# Fitting a helical minibinder to a large polyvalent protein-associated domain

A surface that mixes aromatic and aliphatic side chains with charged ones poses a chemical problem: a binder must cover the nonpolar patches while leaving each charge either a partner or access to water. The target here, a large polyvalent protein-associated domain-containing protein from Eubacteriales, presents such a surface. All structures and binding effects described are predictions, not measurements.

Target sequence: MDFKSWLYKRAIAYIEKYNRGWEHSILLLHNLKNLDRLTYRNGDKAYLFYGMDAEWSKFSRYEVLDNAIQKLAMYEDMEQLIATKRGRLAMEDWSRKEPKFRYMLLDRLRQNCDYYLRIGGSANCLWADSEKEQIQTMIDIWNSFPDDDKPEWLTMEQIKEFAQKMGVDN

Starting binder sequence: PSEEQIKKRKRIAYLFAVLFALYELLKKSGKLTEEDLEEIRKLVEELEEADENPDIDVDEIEDKIIDFAKSILKR

Backbone model:
Amino acid sequence: MDFKSWLYKRAIAYIEKYNRGWEHSILLLHNLKNLDRLTYRNGDKAYLFYGMDAEWSKFSRYEVLDNAIQKLAMYEDMEQLIATKRGRLAMEDWSRKEPKFRYMLLDRLRQNCDYYLRIGGSANCLWADSEKEQIQTMIDIWNSFPDDDKPEWLTMEQIKEFAQKMGVDN
Amino acid sequence: PSEEQIKKRKRIAYLFAVLFALYELLKKSGKLTEEDLEEIRKLVEELEEADENPDIDVDEIEDKIIDFAKSILKR
């Protein structure tokens, strides 16, 4: 069982065990079970639990956790624009994302592959859920740039080398 | 169950949700390491133990989770 599945099952089992009648726990369970998004926006601010989390954000002890939740929400916003705009972005492809985001993510995926190979291969630490998905995402992002805008620090040949070393066919 | 036990259970449930959120943040940012996975595993096990053992101080586990979040934000 991969780590994400292990963590999900443990978290869900605990929350379900004691959750009867807790309305904000019901919202959390819905998000965990769907695995679509863990944060909700209310105005500019994001929350892990809608409504009740506002009381906890008043305490400085929890400011660090709140900052982490805001950062997670930024990543979820970027992903959600691909998946949850109601069909108006039916041609969701990487070319519609800001070039700065695409360069940053592609570089992060490259570094993530380097780490994977250095530690002897563990999909649990990959950005994607599998080696195949990791490589395909790198190919898709790389191909989304016009020839003149391809990153100078990563070639398709290098991506294919990662694929071979990571055991990905094609 | 006592009112204090109910509060403890709600707090532990929240901390499980926080750990899952921190895992997702590390994964989505591409910075997840095996040391992070081990830390999350240990924290999950401590939370489960705290649920069954009234002598375990949830404040100490929460402090570890806050420290872990601090380390993630510095990256």

The binder has 75 residues in three helices. Helix 1 lays F16, A17, V18, F20, A21 and L25 against largely nonpolar target residues. Helix 2 runs past target F3, W6 and R10, while helix 3 meets target R61, V64 and L65. Each candidate is made from the best design so far and compared with it.

## K10R+L37G

With K10R+L37G, the modelled interface is essentially unchanged. Arginine in helix 1 keeps lysine's charge and its contact with target W22. Glycine in helix 2 only grazes target F3, where leucine met F3, N124 and C125. Nearby hydrogen bonds to the target also disappear, suggesting that this region tolerates looser contact.

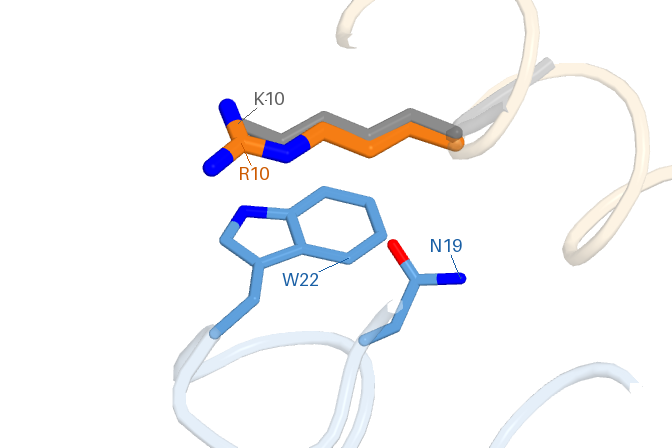
Binder K10R beside target N19 and W22, with the old side chain gray, the new one orange and target residues blue. Dashes in these pictures mark polar contacts in a single prediction; the text counts only contacts that most of the models share.

## L25S+S29D

The modelled interface deteriorates with L25S+S29D, both in helix 1. Leucine rests against target A68, K71, L72 and Y75, a patch that the small, polar serine hardly reaches. Aspartate keeps the contact with target Y75, adding a hydrogen bond to it and salt bridges to target K71 and R108. Lost nonpolar packing probably outweighs these gains, although neither change is tested alone.

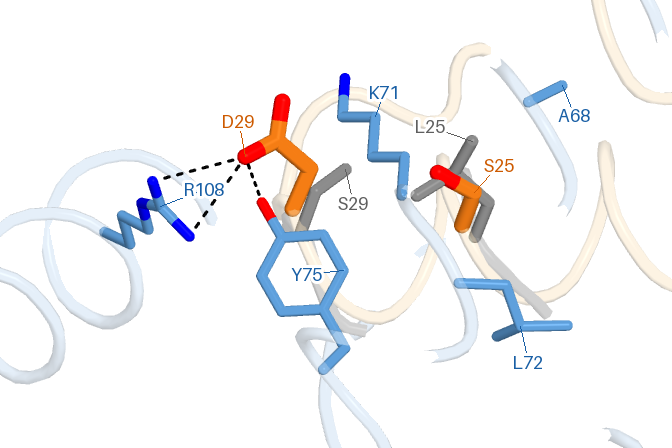
Binder L25S+S29D with target A68, K71, L72, Y75 and R108.

## Y14F+L32V

Y14F+L32V leaves the modelled interface about level. Without its hydroxyl, the helix 1 ring stays against target W56 and trades target F49 for M52. In the binder's loop, valine preserves leucine's contact with target C125. Similar nonpolar surfaces appear to serve equally well.

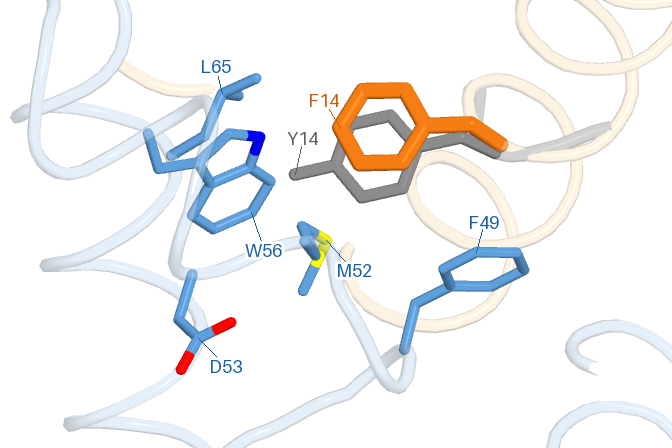
Binder Y14F among target F49, M52, D53, W56 and L65.

## K28L+L37F

The candidate K28L+L37F makes little difference to the modelled interface. Leucine in helix 1 still touches target Y75 and E79 but cannot form lysine's salt bridge to E79, and its backbone now hydrogen-bonds to target R108. Phenylalanine at binder position 37 retains only target F3. The lost salt bridge seems dispensable in this combination.

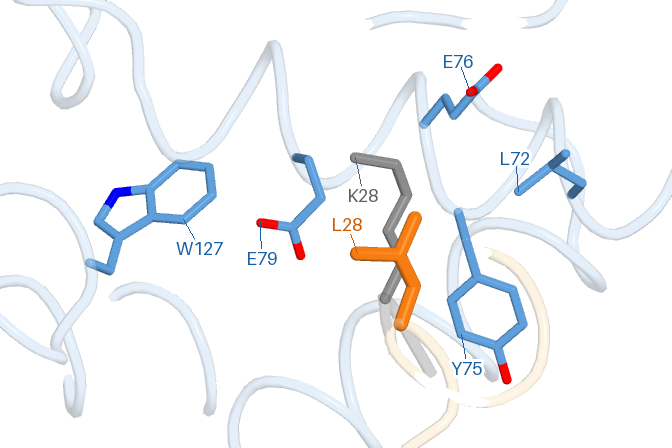
Binder K28L near target L72, Y75, E76, E79 and W127.

## L37I+L73M

The modelled interface holds steady with L37I+L73M. Isoleucine keeps target F3 and N124 but loses C125. Near the end of helix 3, methionine covers target V64, N67 and A68 as leucine does. Both changes preserve hydrophobic character, which may explain the tolerance.

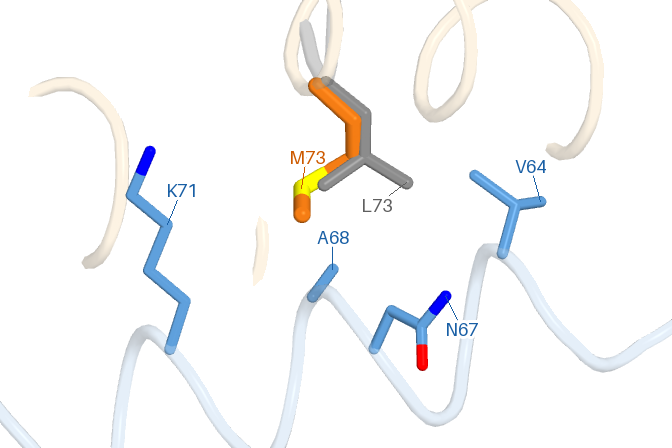
Binder L73M beside target V64, N67, A68 and K71.

## T33L+D63W

T33L+D63W has no clear effect on the modelled interface. Leucine in the loop takes over threonine's contact with target Y115. In helix 3, tryptophan gives up aspartate's salt bridge to target R61 and finds no lasting partner. A larger side chain does not necessarily bury more of the target.

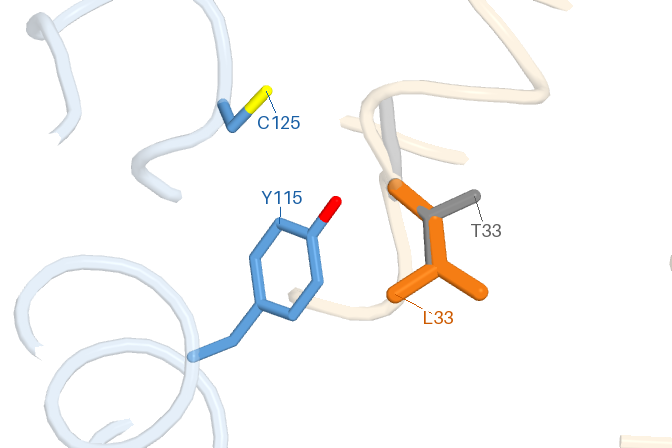
Binder T33L with target Y115 and C125.

## V18M+T33I

After V18M+T33I, the modelled interface is much the same. Methionine in helix 1 keeps valine's contact with target L65 and extends to I69, while isoleucine replaces threonine against target Y115. The aliphatic patch apparently accepts a longer nonpolar side chain without rewarding it.

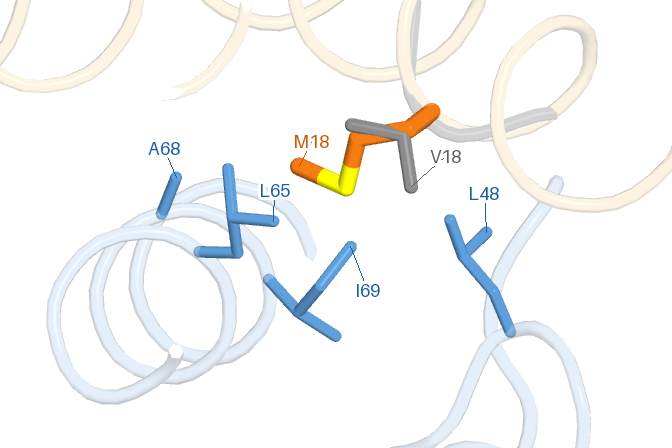
Binder V18M among target L48, L65, A68 and I69.

## R9M+Y14L

Combining R9M+Y14L in helix 1 leaves the modelled interface comparable. Methionine lies against target Y18 as arginine does, suggesting that this contact needs no charge. Leucine, like the earlier phenylalanine, meets target M52 and W56 instead of F49 and W56, so binder position 14 does not seem to require a ring.

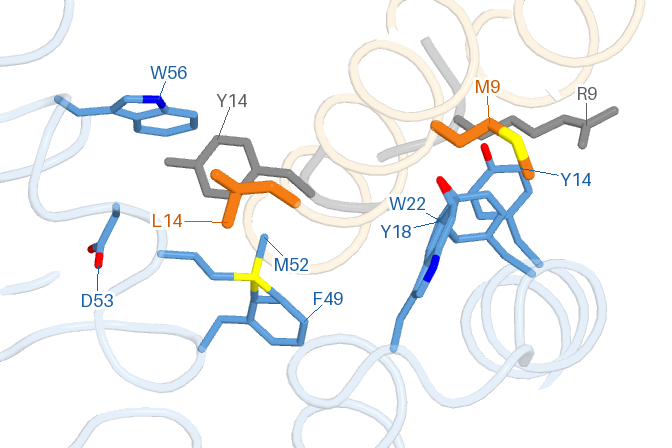
Binder R9M+Y14L with target Y14, Y18, W22, F49, M52, D53 and W56.

## D51M+L73M

The modelled interface neither improves nor deteriorates appreciably with D51M+L73M. Methionine in helix 2 stays against target Y14 and Y18 but loses aspartate's hydrogen bonds to them. Binder M73 again keeps leucine's partners. Elsewhere, binder E24 gains a hydrogen bond to target Y8, so gains and losses may offset each other.

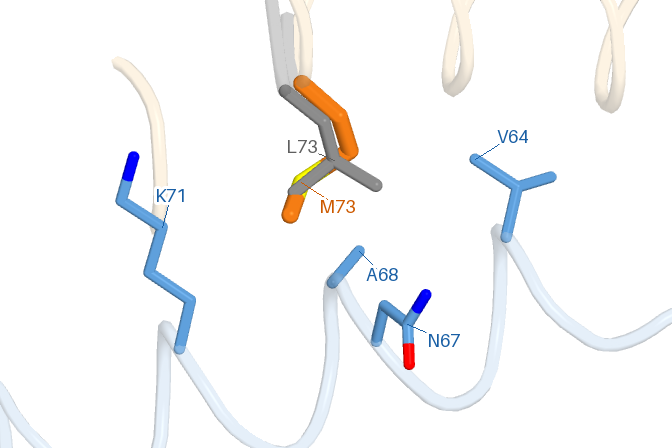
Binder L73M alongside target V64, N67, A68 and K71.

## V18K+L25K

With V18K+L25K, the modelled interface deteriorates sharply. Binder K18 loses valine's contact with target L65 and only brushes W56. Binder K25 leaves the patch around target L72 and Y75 without finding a stable partner, and the binder shifts position. The likely cause is the cost of removing water from charged groups in nonpolar surroundings, though each lysine's share is unknown.

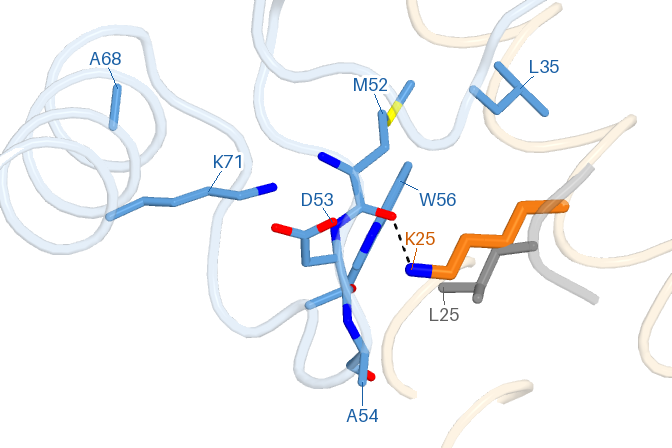
Binder L25K shown with target L35, M52, D53, A54, W56, A68 and K71.

## I66V+L73G

I66V+L73G, which trims helix 3, leaves the modelled interface roughly as it is. Valine keeps target L65 and exchanges R61 for Y62, while binder E62 loses its salt bridge to target R61. Glycine gives up leucine's contacts, although binder A69 now meets target V64. This end of the helix appears to contribute little.

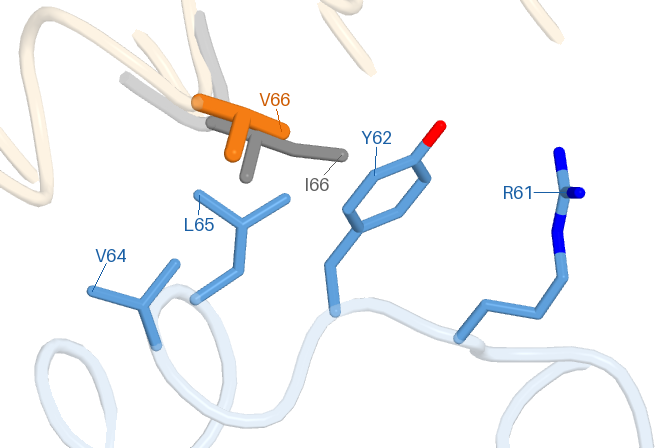
Binder I66V beside target R61, Y62, V64 and L65.

## Y14K+F20I

The modelled interface improves with Y14K+F20I, both in helix 1. Lysine leaves tyrosine's partners, target F49 and W56, to lie against target Y50 and form a salt bridge with D53. Isoleucine keeps phenylalanine's contacts with target L7, Y8, L32 and L38, exchanging L35 for A11. Charge pairing, a better fit of the branched side chain, or both may be responsible. This candidate replaces the starting binder as the best design so far.

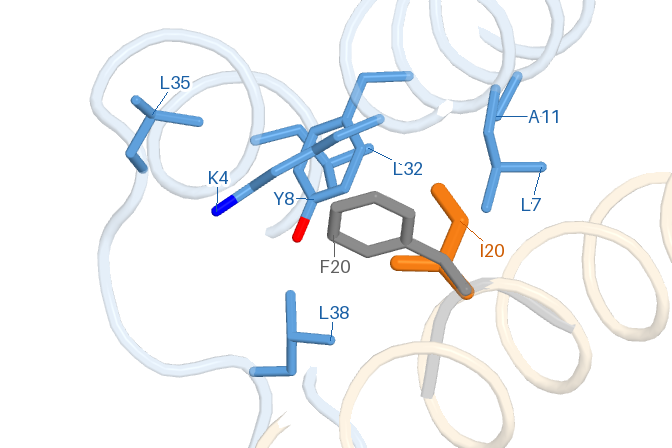
Binder F20I among target K4, L7, Y8, A11, L32, L35 and L38.

## R41I+K70R

Adding R41I+K70R brings no real shift in the modelled interface. Isoleucine in helix 2 keeps arginine's contact with target W6 and also reaches F3. In helix 3, arginine rests against target V64 as lysine does. Neither change is carried forward.

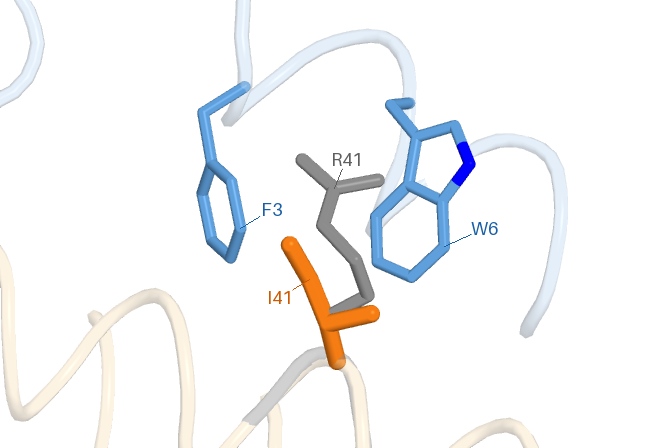
Binder R41I beside target F3 and W6.

## A13L+I65V

The modelled interface stays about level with A13L+I65V. In helix 1, alanine touches target Y14 and Y50, whereas leucine reaches target Y14, I15 and W22. Valine in helix 3 loses isoleucine's marginal contact with target L65. There seems to be room at binder position 13, but filling it brings no net gain here.

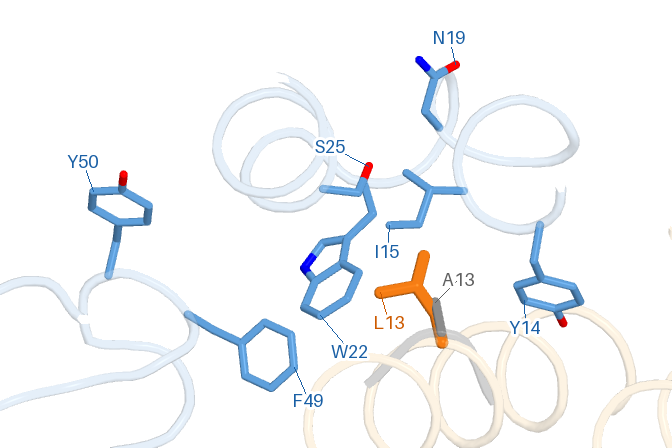
Binder A13L with target Y14, I15, N19, W22, S25, F49 and Y50.

## L37K+R41M

With L37K+R41M in helix 2, the modelled interface improves. Lysine keeps leucine's contact with target F3 but releases N124 and C125. Methionine spans target F3 and W6, where arginine meets only W6. Its flexible thioether suits aromatic rings, yet isoleucine reaches the same rings without benefit, so the contacts alone do not explain the gain. Both changes are carried forward.

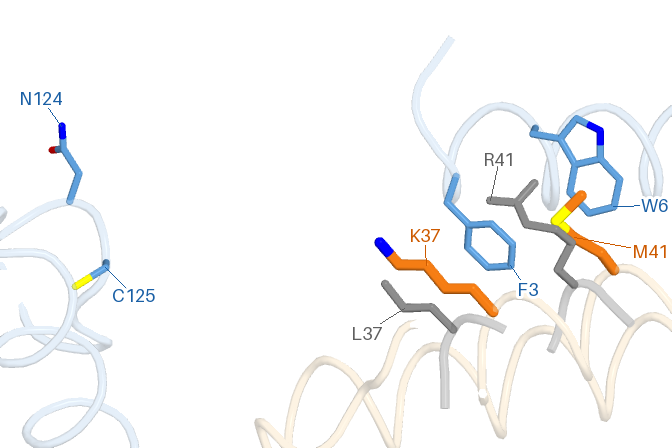
Binder L37K+R41M near target F3, W6, N124 and C125.

## E48D+L73T

E48D+L73T leaves the modelled interface effectively unchanged. The shorter aspartate in helix 2 preserves the salt bridge to target R10, which binder E45 now also engages. Threonine in helix 3 only skims target V64, where leucine covers V64, N67 and A68. The best design so far is retained.

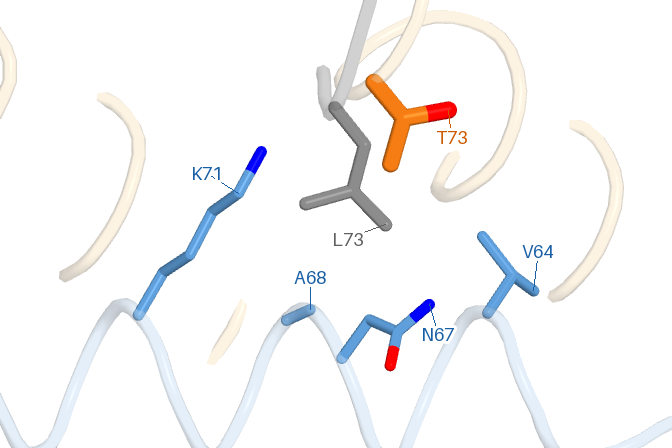
Binder L73T beside target V64, N67, A68 and K71.

## Y14K+F20I+L37K+R41M

The best design overall carries Y14K+F20I+L37K+R41M, and its modelled interface improves greatly on that of the starting binder.

Final binder sequence: PSEEQIKKRKRIAKLFAVLIALYELLKKSGKLTEEDKEEIMKLVEELEEADENPDIDVDEIEDKIIDFAKSILKR

Its interface is predicted with confidence. Binder K14 now lies against target W22 and M52 without the salt bridge to D53, a reason for caution in crediting that bridge with the earlier gain.

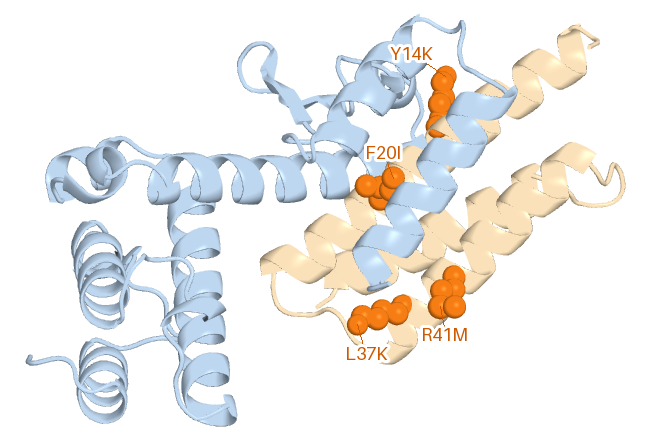
The final complex, with the target pale blue, the binder pale orange and side chains that differ from the start as orange spheres.

## What this target wants from a binder

The predictions favor a nonpolar face on helix 1. Binder V18 covers target W56 and L65, I20 sits among target L7, Y8, A11 and L32, and L25 meets the patch around target L72 and Y75. Binder F16, A17, A21 and Y23 complete this face, though they are never varied. Charge at position 18 and polar or charged residues at 25 are best avoided: both candidates that deteriorate replace L25, and the one that also puts lysine at 18 deteriorates sharply.

The predictions also favor lysine at binder position 14 paired with isoleucine at 20, and lysine at 37 paired with methionine at 41, the latter pair lying over target F3 and W6. Lysine may suit these sites because its hydrocarbon stem can touch a ring while its charge stays hydrated.

Around this core, acidic binder residues at 24, 48 and 62 pair with target K4, R10 and R61, respectively. Binder positions 33, 63 and 73 appear permissive. The predictions favor preserving the central nonpolar packing over trading it for additional salt bridges.